# Fitting a minibinder to a TusC homolog

The target is a homolog of the protein TusC, possibly a single domain of it.

Target sequence: MSKICIINTRPPYGSTAAKDALDTALVSASYDQDTSLLFLGDGIYQLMKGQQPEALPQKNPGAMFQALEMYGIENVLLCLEDMLDRGLQESDLTIPVQLLARKEIGGWLGQQDRVFNF

The site is largely helical. One stretch of the target runs from A18 to D32 and includes L22, D23, L26 and S30. The other runs from K59 to G72 and includes M64, E69, M70 and Y71.

The binder has 72 residues and starts as: MSKKTKEDFVALFAEIYESIFGPSEFLEEALYAVLDKKSKETLLKGLEGLEEVIDEEEKEKIEELKKLVKNA

Predicted complex (target, then binder):
């Protein structure tokens, strides 16, 4: 069983990065890979709770994260400092996450067999 | 879950996913793997969580998915 990390660095809108990352994670998990999502920088905004779920004409890509367990993706991590730098706290996020200090991220990534950056 | 029920689930869930992200070539294969591996309880928990945050226009589809799982 390979350990796969999908890194999310871009916001939920304005590019295909969030879609590409989730598609990759879904395929990885469907082939029984130990799949983790890591949120860094502006990627953390993908996890924000919506303030007005019906307010935008564009669909909220973050909604699909509520179904991660159904996909078999159980490890979701994010950089603590990146979250705090953006004025966010865990209660602002739509799903529970494991917080990593920035200094811990390199070592954690070193435990992965493959890393995909989006 | 019967073959027909799996096909109905996969088709309907793919409609929701693709309405958010656009077409995905591998989504249906991944969904079949999910249905073969996950318990009814895990599937319902995921669908209920999704329903809490998804747009109103998709909630009817989520309710139908929950029925497919409950009746399986």
């Amino acid at each position: 069983m390979s350990k796969i990390c999908i890194i999310n660095t871009r916001p939920p809108y304005g590019s295909t990065a969030a879609k590409d990352a989730l598609d990759t994670a879904l395929v990885s998990a469907s082939y029984d890979q130990d799949t983790s999502l890591l949120f860094l920088g502006d990627g953390i905004y993908q996890l924000m709770k919506g303030q007005q779920p019906e307010a935008l004409p564009q669909k909220n890509p973050g909604a699909m994260f509520q179904a991660l367990e159904m996909y078999g993706i159980e490890n979701v991590l994010l950089c603590l400092e990146d979250m705090l730098d953006r004025g966010l706290q865990e209660s602002d996020l739509t799903i529970p996450v494991q917080l990593l200090a920035r200094k811990e991220i390199g070592g954690w990534l070193g435990q992965q067999d493959r890393v995909f950056n989006f | 879950m019967s073959k027909k029920t799996k096909e109905d689930f996969v088709a309907l869930f793919a409609e929701i996913y693709e309405s958010i992200f656009g077409p995905s070539e591998f989504l249906e294969e991944a969904l079949y793997a999910v249905l073969d591996k996950k318990s009814k309880e895990t599937l319902l928990k995921g669908l209920e969580g999704l329903e809490e945050v998804i747009d109103e226009e998709e909630k009817e589809k989520i309710e139908e998915l929950k029925k497919l799982v409950k009746n399986a």

Every structure here is modelled, and every verdict on binding is a prediction from that model, not a measurement. Each variant is compared with the parent sequence, meaning the best design so far. Residues belong to the binder unless marked as the target's.

## Helix 1 and the edges of the site

Judge the I20F+G49A+D55N variant: does predicted binding drop? No, it climbs. The starting design has no reliable pose, whereas here F20 on helix 1 lies against target K59, N60, A63 and M64. A49 on helix 3 meets target Q66, and loop residue N55 grazes target K59. The aromatic ring plausibly supplies an anchor, though the three mutations cannot be separated. This becomes the parent sequence.

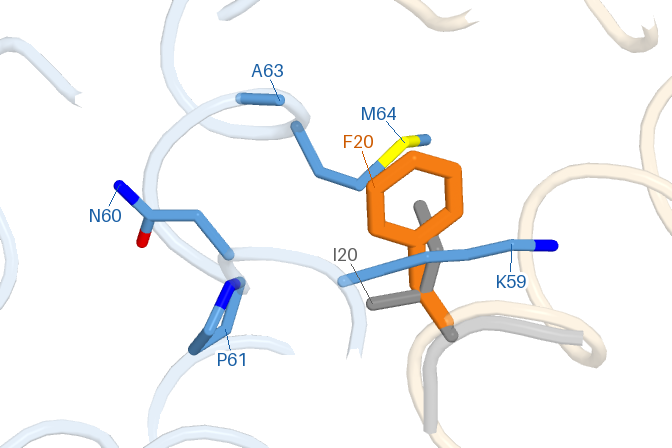
I20F beside target K59, N60, A63 and M64, with the old side chain gray, the new one orange and target residues blue. Throughout, dashed lines are the polar contacts of just the one model drawn; the description keeps to bonds found in a majority of the models.

Is S19Q predicted to be better, worse or a tie? Worse. S19 on helix 1 hydrogen bonds to target K59, and with glutamine the model cannot place the binder reliably. The longer side chain may fit poorly where serine sits. The parent sequence stays.

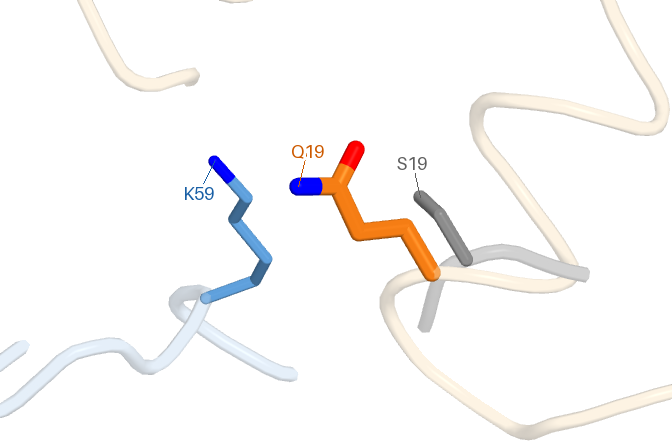
S19Q beside target K59.

Is the predicted effect of K37R+L43F+E58K on affinity positive, negative or null? Negative, and the pose becomes uncertain. In the parent sequence, K37 on helix 2 hydrogen bonds to the backbone of target S30 and pairs with target D32. L43 on helix 3 touches target M70, and E58 on helix 4 forms a salt bridge with target K59. Reversing that last charge could cause repulsion, but any of the three mutations may be responsible.

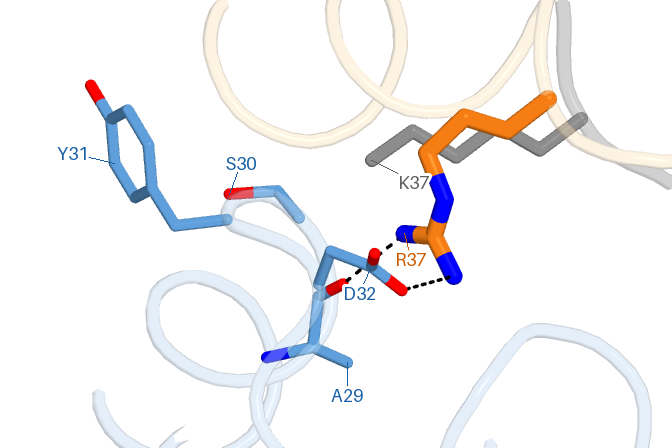
K37R beside target S30, Y31 and D32.

## Around target E69 and D32

Could you say whether K38R+T42S is a favourable change for predicted binding? Yes, favourable. Loop residue K38 only brushes target E69, M70 and G72, while R38 hydrogen bonds to that glutamate's backbone and rests on the glycine. S42 on helix 3 keeps threonine's contact with target E69 and adds a hydrogen bond. These gains seem to outweigh the loss of K45's salt bridge to the same residue. Both mutations carry forward.

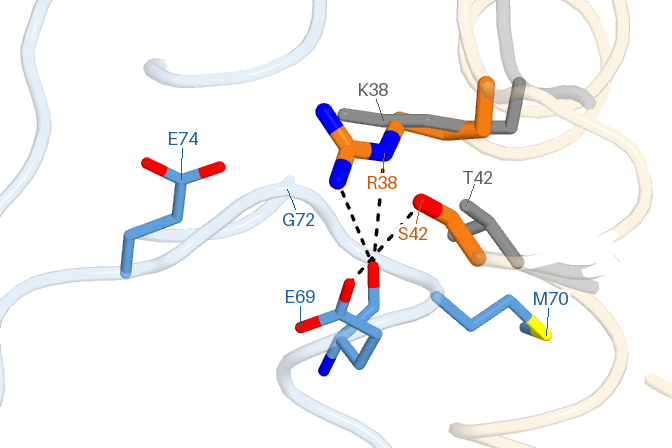
K38R+T42S beside target E69, M70 and G72.

Tell me what R38A+S42T does to predicted affinity. It lowers it sharply, leaving no dependable pose. Alanine cannot make arginine's side-chain hydrogen bond to the target E69 backbone, and position 42 returns to a residue that only packed there. Since an earlier parent sequence docks with T42, losing the long basic side chain is the likelier cause.

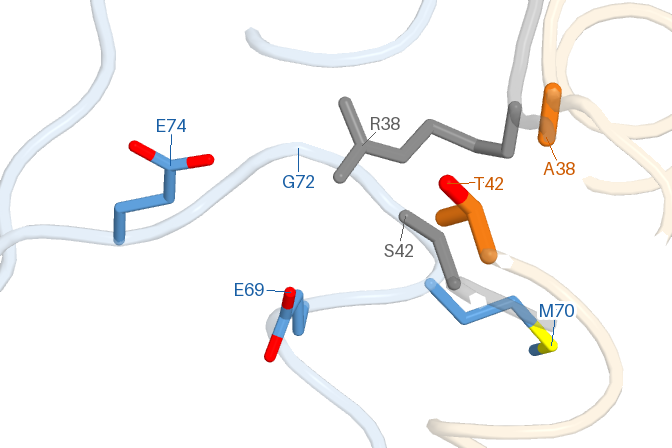
R38A+S42T beside target E69, M70 and G72.

In what direction, if any, would F26L+K37L+L43I move predicted binding? Steeply downward, with no settled pose. F26 on helix 2 has only a faint contact with target V27 to lose, and isoleucine reshapes the side chain facing target M70. K37L is the natural suspect, because leucine can neither pair with target D32 nor hydrogen bond to the target S30 backbone.

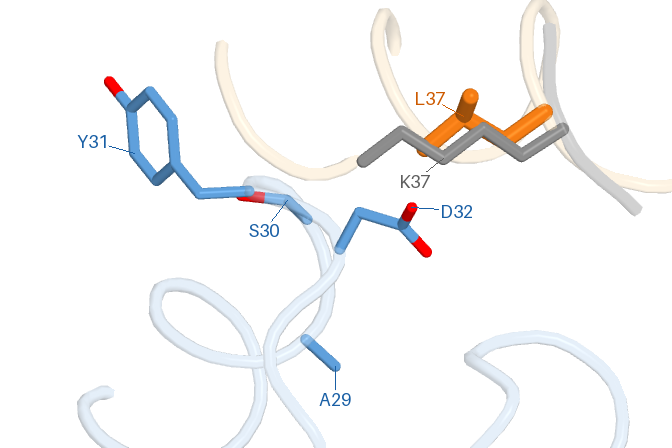
K37L beside target S30, Y31 and D32.

## The surface around target M64 and M70

Judge E29L+L50N+V53L: does predicted binding drop? Yes, it drops heavily, and the binder has no clear placement. Leucine cannot keep the hydrogen bond from E29 on helix 2 to target Y31. On helix 3, polar asparagine replaces a leucine lying on target M64, and position 53 grows where valine meets target A63 and Q66. Each could contribute.

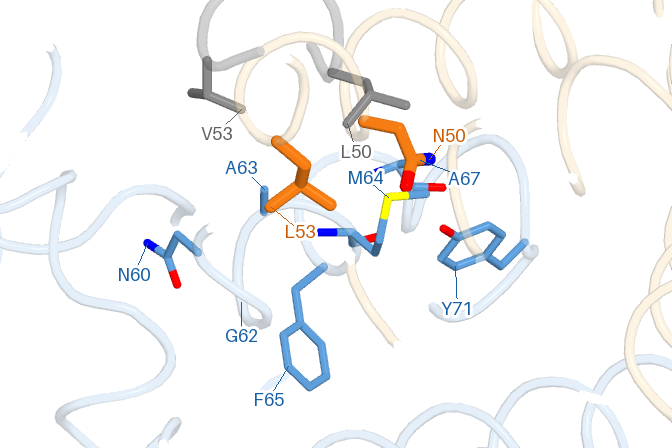
L50N+V53L laid onto the earlier design's pose, near target A63, M64 and A67.

Would you tag F21S as better, worse or a tie in predicted binding? Much worse. F21 on helix 1 nestles among target K19, L22, P61 and M64, and this mutation alone is enough to unsettle the pose. That largely nonpolar patch apparently needs a sizeable hydrophobic side chain, and serine is small and polar.

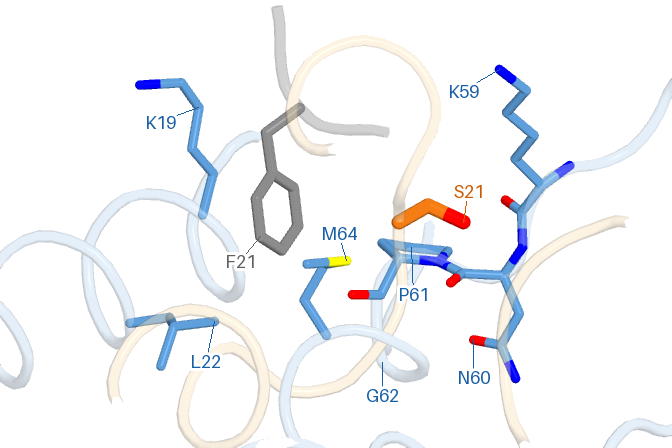
F21S laid onto the earlier design's pose, near target K19, L22, P61 and M64.

Is the modelled effect of F13V+S42L+A49T positive, negative or null? Strongly negative, with no trustworthy pose. F13 on helix 1 spans target M64, M70 and Y71, which valine is probably too short to do. Leucine also removes the hydroxyl that bonds to target E69, and threonine adds bulk against target Q66. The blame cannot be divided among them.

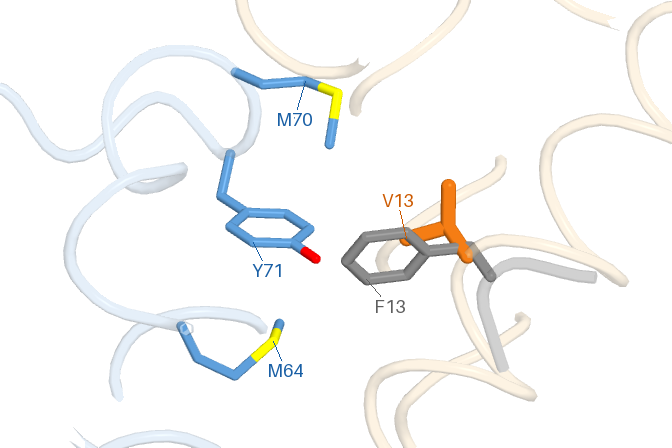
F13V beside target M64, M70 and Y71.

Might A30S+R38M+I54V be favourable for predicted binding? No, very unfavourable. Position 30 on helix 2 trades contact with target L26 for a hydrogen bond to target Y71, while loop residue V54 skims target A63. M38 lies on target M70 but lacks arginine's bond to the target E69 backbone, and S42 loses its hydrogen bond too. K45 regains its salt bridge, which seems too little to compensate.

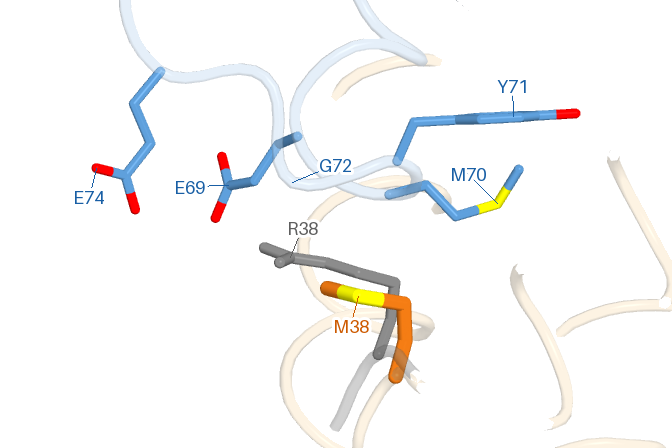
R38M beside target E69, M70 and G72.

What does F21M+F26T+E64K do to predicted affinity? It raises it. M21 keeps phenylalanine's contacts with target K19, L22, P61 and M64, suggesting that this patch needs hydrophobic bulk but no ring. T26 sits more firmly on target V27, and position 64 on helix 4 makes no lasting contact before or after. R38 gains a salt bridge with target E69, though E29 lets go of target Y31. All three mutations join the parent sequence, with the credit unassigned.

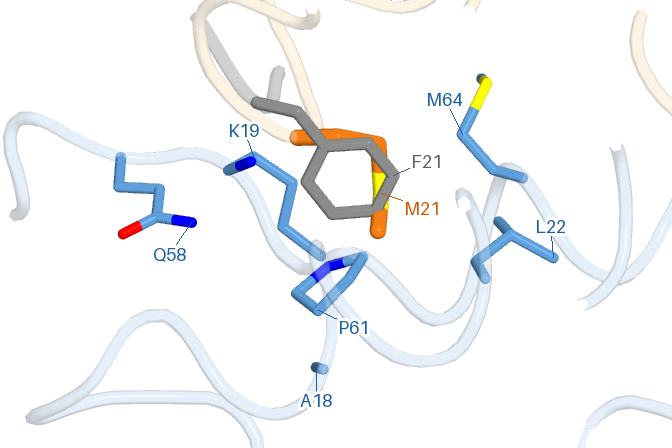
F21M beside target K19, L22, P61 and M64.

Which way, if any, would S19D+G46V+I54M move predicted binding? Downward. D19 forms a salt bridge with target K59, which S19 only grazes in this parent sequence, and M54 remains marginal. V46 on helix 3 presses on target A67, E69 and M70, where glycine hardly touches. Meanwhile, R38's salt bridge and S42's hydrogen bond to target E69 vanish, so valine may be crowding that region.

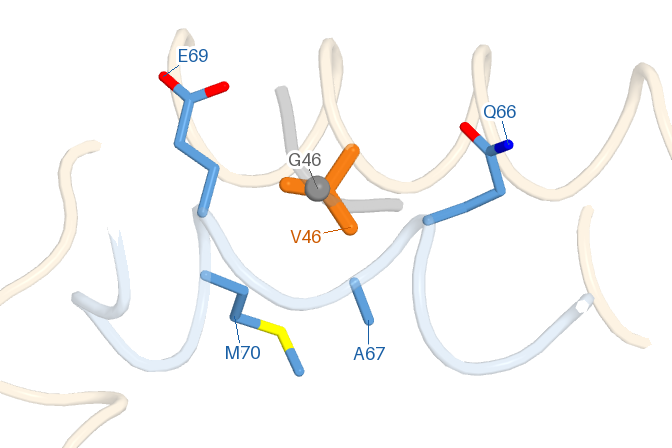
G46V beside target Q66, A67, E69 and M70.

Judge F13R+Y17G+K37L: does predicted binding fall? Yes, a long way, and no convincing pose remains. Y17 on helix 1 covers target L22, L26 and M64 and hydrogen bonds to target D23, none of which glycine is likely to manage. Arginine puts a charge where F13 meets target M70 and Y71, and leucine removes the pairing with target D32. Any of these might suffice.

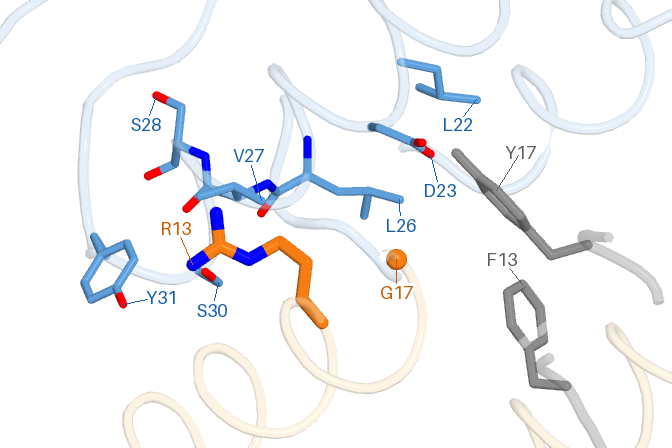
Y17G+F13R laid onto the earlier design's pose, near target L22, D23 and L26.

## Loops and their neighbouring helices

Is S39P better, worse or a tie in predicted binding? Much better. Neither serine nor proline at this loop position holds a contact with the target, and the only gain is F9 settling on target M70, so contacts explain little. Proline restricts the backbone and may steady the loop that carries R38. The parent sequence now includes it.

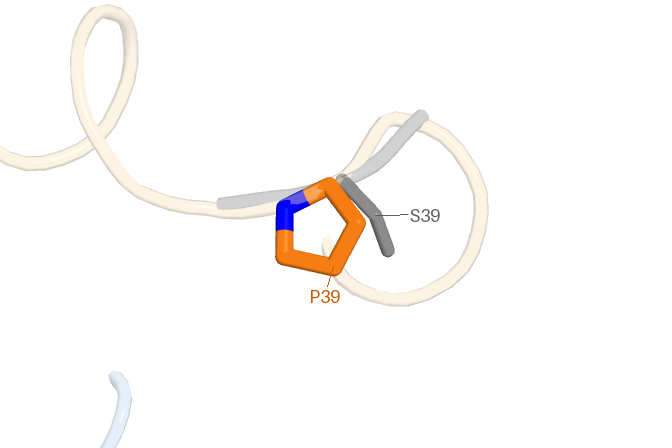
S39P, with no target residue close enough to be drawn.

Is the predicted effect of L27S+K45L positive, negative or null? Strongly negative. L27 on helix 2 only brushes target L26, and serine's contacts are similarly faint. L45 on helix 3 keeps little of lysine's contact with target E69. Elsewhere, F13 shifts from target Y71 to M64 and F20 leaves target K59. The direct changes look small for such a loss, so L27 may help support the binder's own fold.

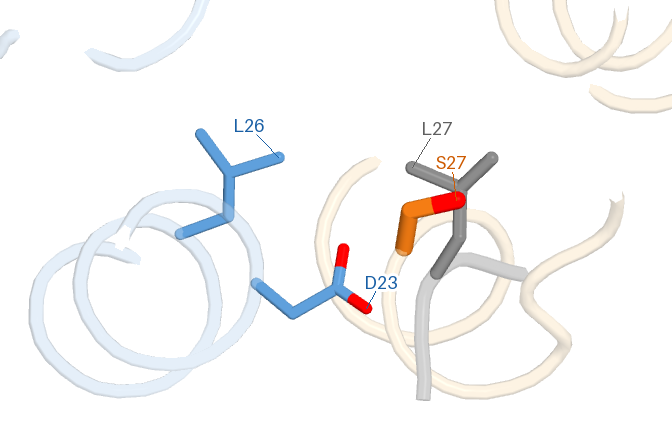
L27S beside target D23 and L26.

Could you say whether I54V+N55D+E58D favours predicted binding? Yes, it does. V54 gives up a marginal touch on target M64, D55 grazes target K59 as asparagine did, and D58 keeps the salt bridge to that lysine. The contacts offer no clear reason, although extra negative charge near a lysine may help. The parent sequence takes all three, restoring the original D55.

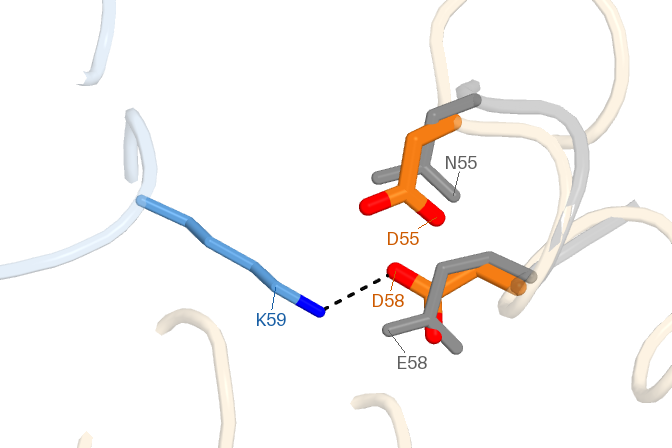
E58D+N55D beside target K59.

Tell me what L43H+L50F does to predicted affinity. It lowers it greatly. H43 still touches target M70 but is more polar than leucine. F50 adds target Q66 and A67 to leucine's contacts with target A63 and M64, yet S42 loses target E69 and V34 loses target M70. The larger ring may be pushing helix 3 out of place.

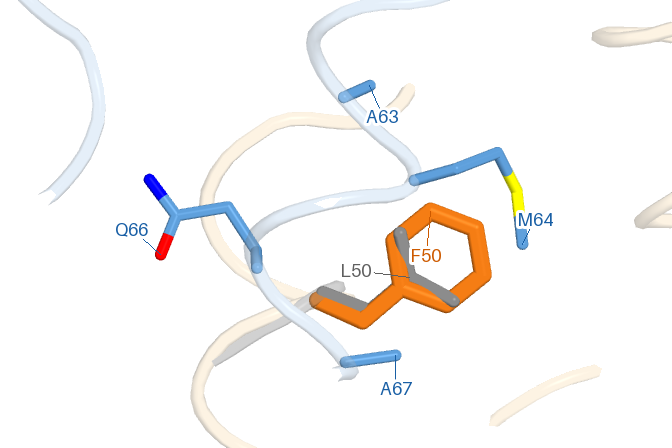
L50F beside target A63, M64, Q66 and A67.

In what direction would Y17N+A33L+V53I move predicted binding? Far downward. N17 retains only target M64, giving up tyrosine's packing on target L22 and L26 and its hydrogen bond to target D23. L33 on helix 2 reaches target Y31 as well as S30, and I53 keeps valine's partners. Losing the tyrosine is the likeliest cause, though it is not tested alone.

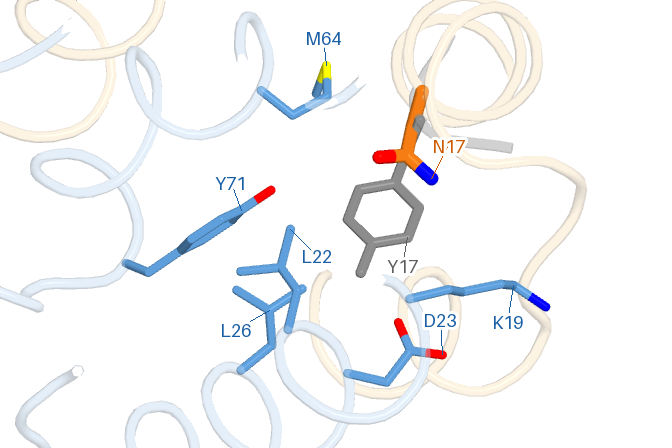
Y17N beside target L22, D23, L26 and M64.

## What the target wants

The best design is the I54V+N55D+E58D variant. It has a confidently modelled interface and is predicted to bind far better than the start.

Its sequence is: MSKKTKEDFVALFAEIYESFMGPSETLEEALYAVLDKRPKESLLKGLEALEEVVDEEDKEKIEKLKKLVKNA

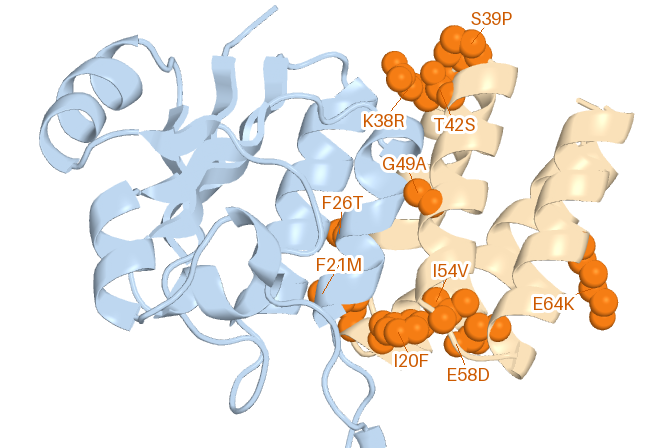
The whole final complex, with the target pale blue, the binder pale orange and side chains that differ from the start as orange spheres.

The predictions favor a hydrophobic face on helix 1. F13, Y17, F20 and M21 surround target M64, with the tyrosine also bonding to target D23. Position 21 accepts methionine or phenylalanine but not serine. On helix 3, L43 and L47 cover target M70, while A49, L50 and V53 fit along target A63, M64 and Q66.

Around this core, the models favor matched polar partners: K37 for target D32 and the S30 backbone, R38 and S42 for target E69, and S19 and an acidic residue at 58 for target K59. Proline at 39 helps without touching the target.

The predictions argue against shrinking the helix 1 anchors, replacing K37 or R38 with nonpolar residues, or adding bulk at 46 and 50, although most of that evidence comes from combined mutations. New contacts tend not to pay when the bonds to target E69 are lost along the way.